The target was a transposase DDE domain-containing protein from Bacillaceae.

Target sequence: MKDFPIRFVLTDEAITPSAGLALVGYLLHRTKLDKRVNALRLPTVRREVHISHSDVIRSMIGLLATGKTDFDHIEAYRQDDIFSASMGIQHVPSSPTLRQRLDQLACLPMTETILWEESIRLLIQRHGTAFHRKLPPCPL

Starting nanobody, numbered sequentially along the chain: QVQLQESGGGLVQAGGSLRLSCAVSGINFRLANLYWYRQAPGKQRELVAIILVGNLTIYADSAKGRFTISRDNTKNTVYLQMDNLKPEDTAVYYCNADYFGTEYWGQGTQVTVSS

Predicted structure:
Amino acid sequence: MKDFPIRFVLTDEAITPSAGLALVGYLLHRTKLDKRVNALRLPTVRREVHISHSDVIRSMIGLLATGKTDFDHIEAYRQDDIFSASMGIQHVPSSPTLRQRLDQLACLPMTETILWEESIRLLIQRHGTAFHRKLPPCPL
Amino acid sequence: QVQLQESGGGLVQAGGSLRLSCAVSGINFRLANLYWYRQAPGKQRELVAIILVGNLTIYADSAKGRFTISRDNTKNTVYLQMDNLKPEDTAVYYCNADYFGTEYWGQGTQVTVSS
Repeated sequence: MKDFPIRFVLTDEAITPSAGLALVGYLLHRTKLDKRVNALRLPTVRREVHISHSDVIRSMIGLLATGKTDFDHIEAYRQDDIFSASMGIQHVPSSPTLRQRLDQLACLPMTETILWEESIRLLIQRHGTAFHRKLPPCPL
Repeated sequence: QVQLQESGGGLVQAGGSLRLSCAVSGINFRLANLYWYRQAPGKQRELVAIILVGNLTIYADSAKGRFTISRDNTKNTVYLQMDNLKPEDTAVYYCNADYFGTEYWGQGTQVTVSS
């Protein structure tokens, strides 16, 4: 099957506020983001396998998708099972961890390249239709 | 252990209806994304419907307008209501759960639609 044409249908079913996050997490799952960012090697971060690079990036994307711009707002989501499940995050980082890891990743040239290419992958899967509420190409 | 058990399949005449059920145990059901797939003899397994965390539903074109996926988090059960069944809907139907990146599969239930 060349593609899987999916159409969203308006229904009377109750849709929770987390439905938008679950769609974002699902779309990210259809990219190679996790594999590519988790393969990145940081000189100063070894043996820290508890919170993956993909969990950090997905946490930041989820934070932005809920309209929060301060890293400290991630603390409210650390015990939120729906946030974690919707975004496909195994371990939501603390605010200091989120901030530190994003700064470290931003210093690697490949981080921006990976984020850019996976964003394009999402657009190609949607047959070139522009994403209505596309996030900035690299807010990190 | 995680278990997915499909039920509700059977033989039905064209134009009829069936409701498939999939009972899920061993995970926190409300945190899972749930899927129905089907596989007709000699064909590749194909996605039929998705219900995500938060109750967003997505359908394949072949299912749209005739099939409805739903979930009951109090019974840990996902459903597929199939209406206006056609002979081409004949297949083994599989329940699938994605729980934090790990997929779990049921053994499948046969649906046979006679002309």

All structures and effects on binding were predicted by computation, and none was measured.

## Variant 1: Gly54 to Ile

Binder Gly54, in CDR2, made a backbone hydrogen bond to target Thr16. In silico, mutating it to Ile lowered affinity relative to the starting design, which remained the running best. Ile54 lay against target Ala19 and Ala22, but the binder shifted, parting its Leu47 from target Phe4 and its Val53 from target Ile82. The branched side chain probably needed more room than the original pose allowed.

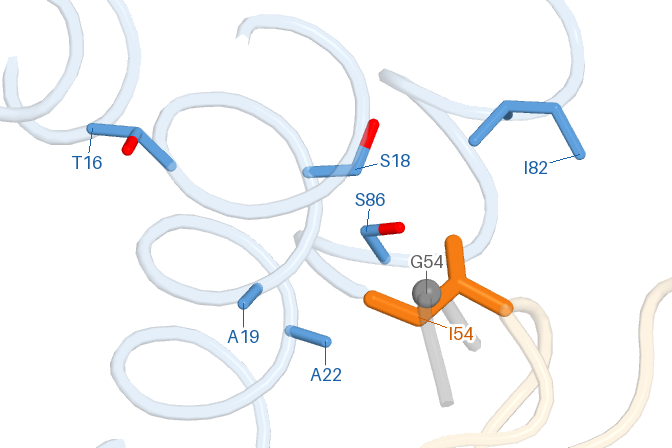
Gly54 to Ile, with the old residue gray, the new one orange and target residues, including Thr16, Ala19 and Ala22, blue. These views use one predicted model apiece and draw its polar contacts as dashes; a bond that most other predictions lack is treated as absent in the text.

## Variant 2: Ile58 to Leu

Binder Ile58, in CDR2, rested on target loop residues Ile6 and Phe8. Bearing Leu there, the binder was predicted to bind about as strongly, and the mutation was not kept. Leu58 still touched target Ile6 and traded Phe8 for Tyr26, apparently an even exchange of aromatic partners.

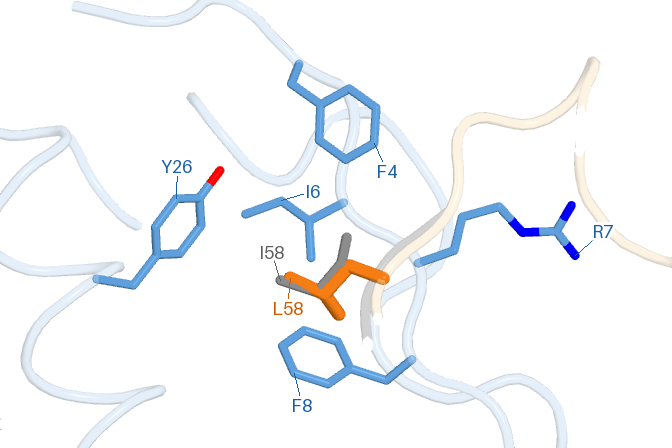
Ile58 to Leu, with target Ile6, Phe8 and Tyr26.

## Variant 3: Leu31 to Arg

Binder Leu31, in CDR1, packed against Asp81, Ile82 and Ala85 on a target helix. For the Arg variant, predicted binding strength shrank sharply, so Leu stayed. The binder could not be placed reliably. Despite the nearby acid, this spot probably needed nonpolar packing that a long, charged side chain could not supply.

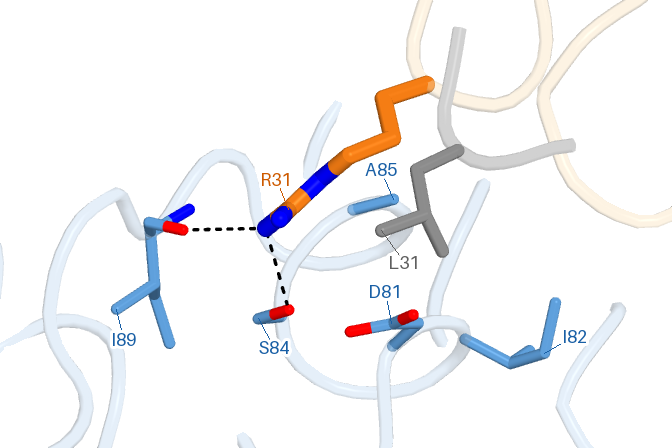
Leu31 to Arg, with target Asp81, Ile82 and Ala85.

## Variant 4: Phe100 to Tyr and Gly101 to Leu

In the binder's CDR3, Phe100 touched target Ser84, Ala85 and Ile89, while Gly101 had no stable partner. Mutating them to Tyr and Leu, respectively, was predicted to enhance affinity, and this variant became the running best.

Tyr100 kept the ring's packing, extended it to target Gln90, and added a hydrogen bond to Ser84 and a backbone hydrogen bond to Gln90. Leu101 reached target His29 and Gly88. Both the hydroxyl and the added nonpolar surface may have helped, but neither mutation was tested alone.

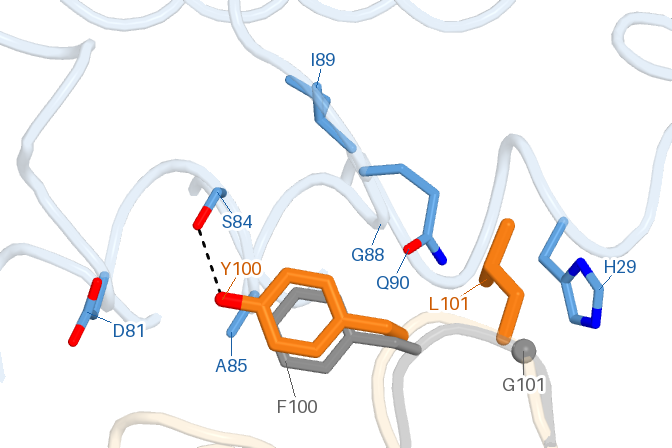
Phe100 to Tyr and Gly101 to Leu, with target His29, Ser84, Gly88 and Gln90.

## Variant 5: Tyr100 to Lys

Binder Tyr100 engaged target Ser84, Ala85, Ile89 and Gln90. In silico, mutating it to Lys greatly lowered affinity, and Tyr was retained. Lys100 found no lasting contact, and binder Leu101 came away from target His29. A flexible, charged chain seemed a poor substitute for the flat ring shared by Phe and Tyr.

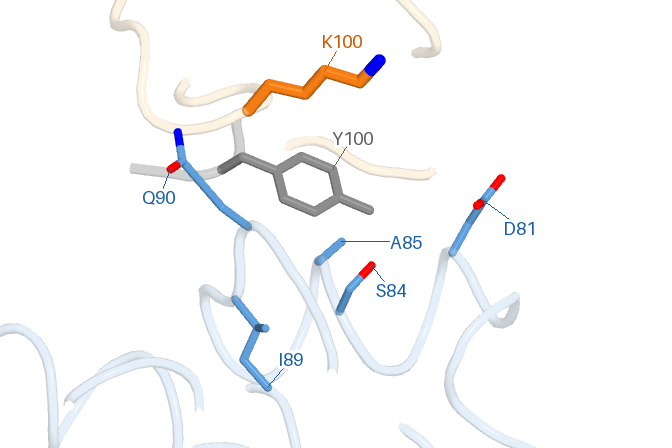
Tyr100 to Lys, with target Ser84, Ala85, Ile89 and Gln90.

## Variant 6: Leu52 to Ile

Binder Leu52, in CDR2, sat against Ala22 and Tyr26 on a target helix. With Ile in its place, the binder was predicted to bind far less strongly, leaving the running best unchanged. No dependable pose emerged. Since both residues are nonpolar and equal in size, shape was the likely cause: Ile branches closer to the backbone.

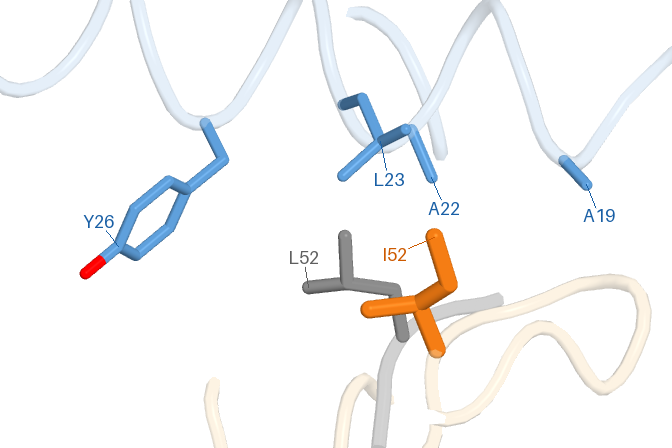
Leu52 to Ile, with target Ala22, Leu23 and Tyr26.

## Variant 7: Tyr59 to Leu

Binder Tyr59, in CDR2, had no consistent contact with the target. For the Leu variant, computed binding strength persisted, and the mutation was set aside. Leu59 only grazed target Arg7 and Val9, while binder Ile58 regained packing against target Phe8. Position 59 appeared too peripheral to matter much.

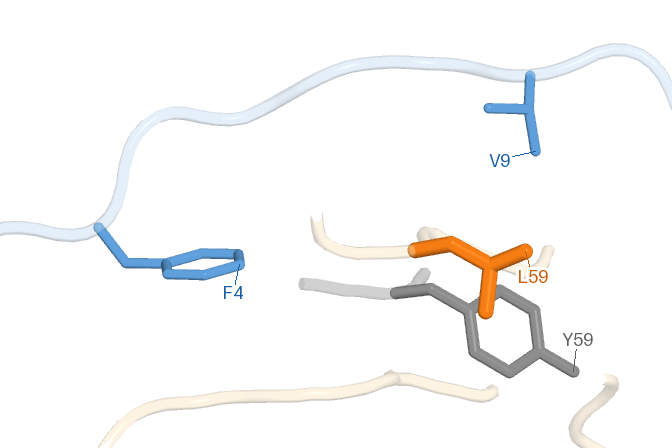
Tyr59 to Leu, with target Phe4 and Val9.

## Variant 8: Leu31 to Arg

Binder Leu31, still against target Asp81, Ile82 and Ala85, was mutated to Arg, this time alongside Tyr100 and Leu101. The change was predicted to be strongly affinity-reducing and was dropped. Again the pose was uncertain, suggesting that the added CDR3 contacts could not compensate for disturbing this patch.

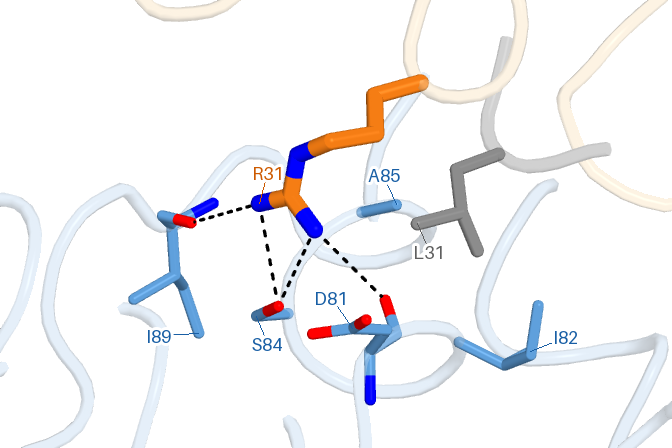
Leu31 to Arg, with target Asp81, Ile82, Ser84 and Ala85.

## Variant 9: Val53 to Ile

Binder Val53, in CDR2, touched target Ile82. In silico, mutating it to Ile raised affinity, and the mutation joined Tyr100 and Leu101 in the running best. Ile53 packed against target Ala85 instead. Its extra carbon may have filled the space beside this helix better while preserving the branching of Val.

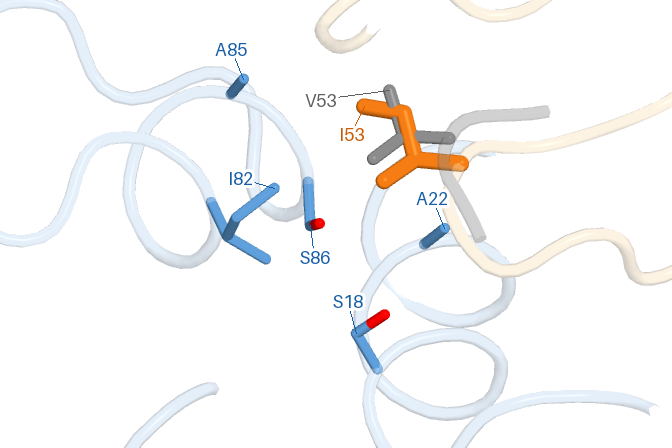
Val53 to Ile, with target Ile82, Ala85 and Ser86.

## Variant 10: Thr102 to Arg

Binder Thr102, in CDR3, had no regular target partner. Bearing Arg there, the binder showed essentially unchanged predicted strength, so Thr stayed. Arg102 found no partner either, which probably explained the tolerance. The backbone hydrogen bond from binder Gly54 to target Thr16 disappeared without evident cost.

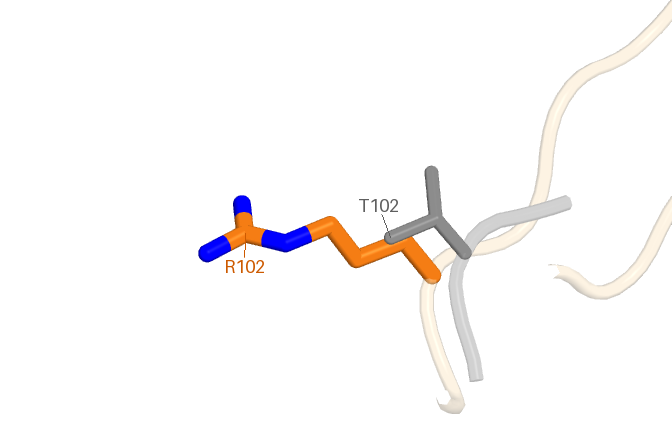
Thr102 to Arg, with no target residue near enough to be drawn.

## Variant 11: Leu52 to Arg

In the running best, binder Leu52 contacted target Ala22, Leu23 and Tyr26. For the Arg variant, modelled binding strength fell steeply, and Leu was kept. The complex had no trustworthy arrangement. Burying a charge against this largely nonpolar helix face was probably too costly.

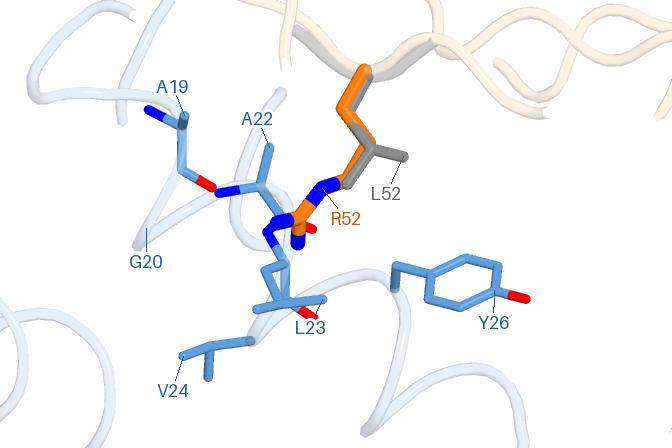
Leu52 to Arg, laid onto the earlier design's pose, with target Ala22, Leu23 and Tyr26.

## Variant 12: Leu52 to Ile

Binder Leu52, against target Ala22, Leu23 and Tyr26, was mutated to Ile, now with Ile53 beside it. This was computed to be a strongly affinity-reducing change and was not adopted. Ile52 held target Ala22 and Leu23 but missed Tyr26. Binder Arg30 also lost its salt bridge to target Asp81, and binder Gly54 its bond to target Thr16. The altered branching seemed to unsettle the wider interface.

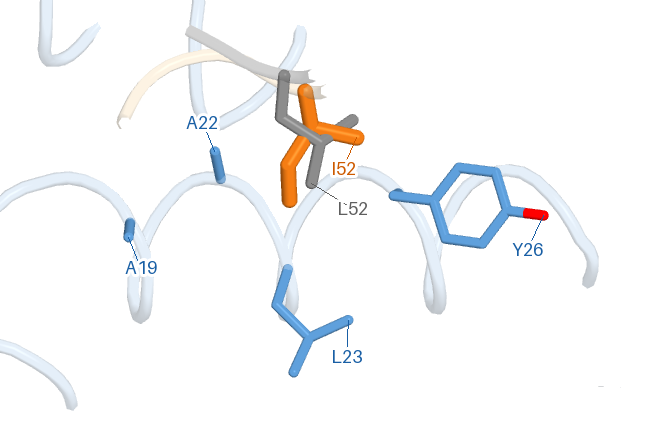
Leu52 to Ile, with target Ala19, Ala22, Leu23 and Tyr26.

## Variant 13: Asn55 to Gly and Asp98 to Glu

Binder Asn55, in CDR2, brushed target Ala14, and binder Asp98, in CDR3, just reached target His29. In silico, mutating them to Gly and Glu left affinity about the same, and neither was kept. Gly55 made no stable contact, while the longer Glu98 hydrogen-bonded to target His29. Competition from water may have limited that bond's value, or the two mutations may have offset each other.

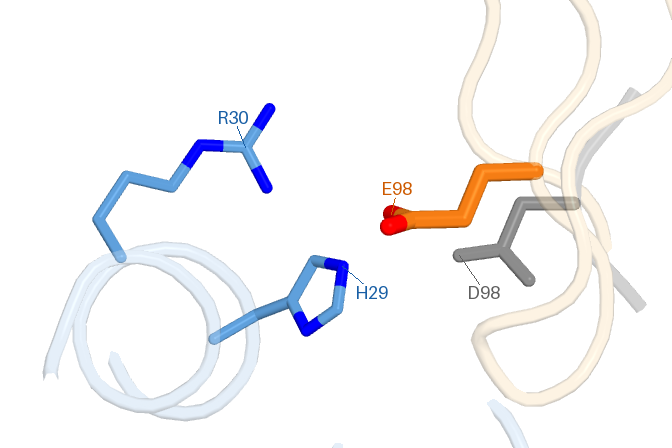
Asp98 to Glu, with target His29 and Arg30.

## Variant 14: Asn55 to Gly and Ile58 to Leu

Binder Asn55 lightly touched target Ala14, and binder Ile58 lay on target Ile6 and Phe8. Carrying Gly55 and Leu58, the binder was predicted to bind with similar strength, so the running best stood. Leu58 kept both partners, Gly55 had no steady one, and binder Gly54 lost its bond to target Thr16. The target loop around Ile6 appeared to accept either aliphatic shape.

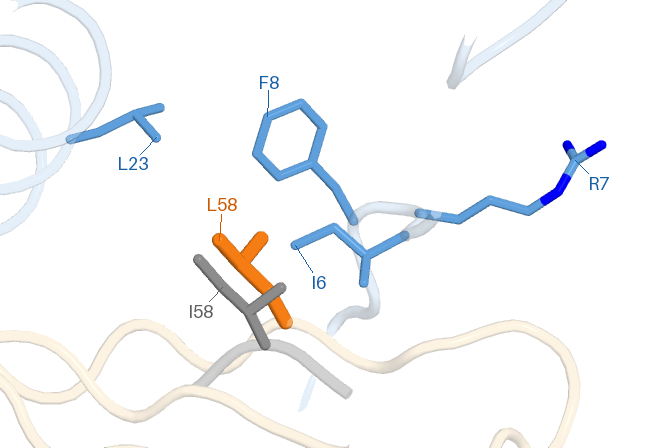
Ile58 to Leu, with target Ile6, Arg7 and Phe8.

## Variant 15: Ile58 to Leu and Asp98 to Glu

Binder Ile58 packed against target Ile6 and Phe8, while binder Asp98 skimmed target His29. With Leu58 and Glu98, predicted binding strength held roughly level, and the pair was not carried forward. Glu98 gained a hydrogen bond to target His29 and a salt bridge to target Arg30. Leu58 retained only target Phe8, and binder Gly54 lost its bond to target Thr16. The polar gains may have been worth little, or been balanced by the losses.

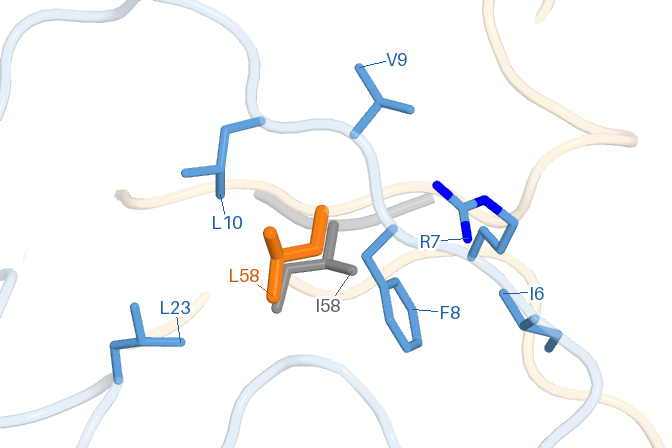
Ile58 to Leu, with target Ile6, Phe8, Val9 and Leu23.

## Variant 16: Leu52 to Val

Binder Leu52, spanning target Ala22, Leu23 and Tyr26, was shortened to Val. The mutation was predicted to reduce affinity and was rejected. Val52 reached only target Ala22. Binder Tyr100 picked up packing against target Gln90, while binder Gly54 lost its bond to target Thr16. Val was probably too short to cover the helix face, though the contacts did not explain why it cost less than Ile.

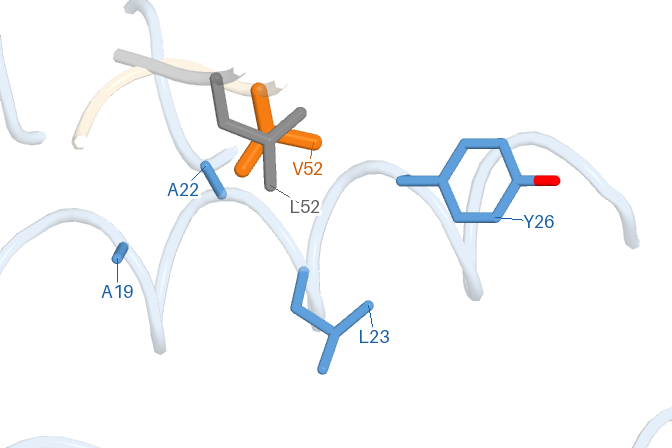
Leu52 to Val, with target Ala22, Leu23 and Tyr26.

## The overall best design

Variant 9 was the overall best, carrying Val53 to Ile, Phe100 to Tyr and Gly101 to Leu. It was predicted to bind far better than the starting design, with moderate confidence in the modelled interface.

Final sequence: QVQLQESGGGLVQAGGSLRLSCAVSGINFRLANLYWYRQAPGKQRELVAIILIGNLTIYADSAKGRFTISRDNTKNTVYLQMDNLKPEDTAVYYCNADYYLTEYWGQGTQVTVSS

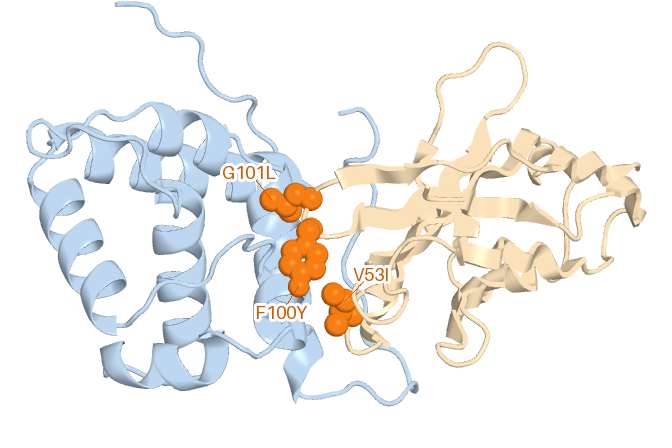
The final complex, with the target pale blue, the binder pale orange and the side chains that differ from the start as orange spheres.

## What the target wanted from a binder

The predictions favored closely fitted nonpolar side chains against the target's helices: binder Leu52 on Ala22, Leu23 and Tyr26, and binder Leu31 on Asp81, Ile82 and Ala85. They preferred Ile to Val at binder position 53. In CDR3 they favored an aromatic ring at 100, against target Ser84, Ala85 and Ile89, best as Tyr paired with Leu101. Binder Arg30 formed a salt bridge with target Asp81, but was never mutated.

Binder position 58 accepted Ile or Leu, and the mutations tried at 55, 59, 98 and 102 made little predicted difference, even when they added polar contacts. The predictions favored keeping Gly at 54, probably more for its small size than for its hydrogen bond, which several neutral variants lost. They argued against positively charged side chains at binder positions 31, 52 and 100, and against even the seemingly conservative Ile or Val at 52.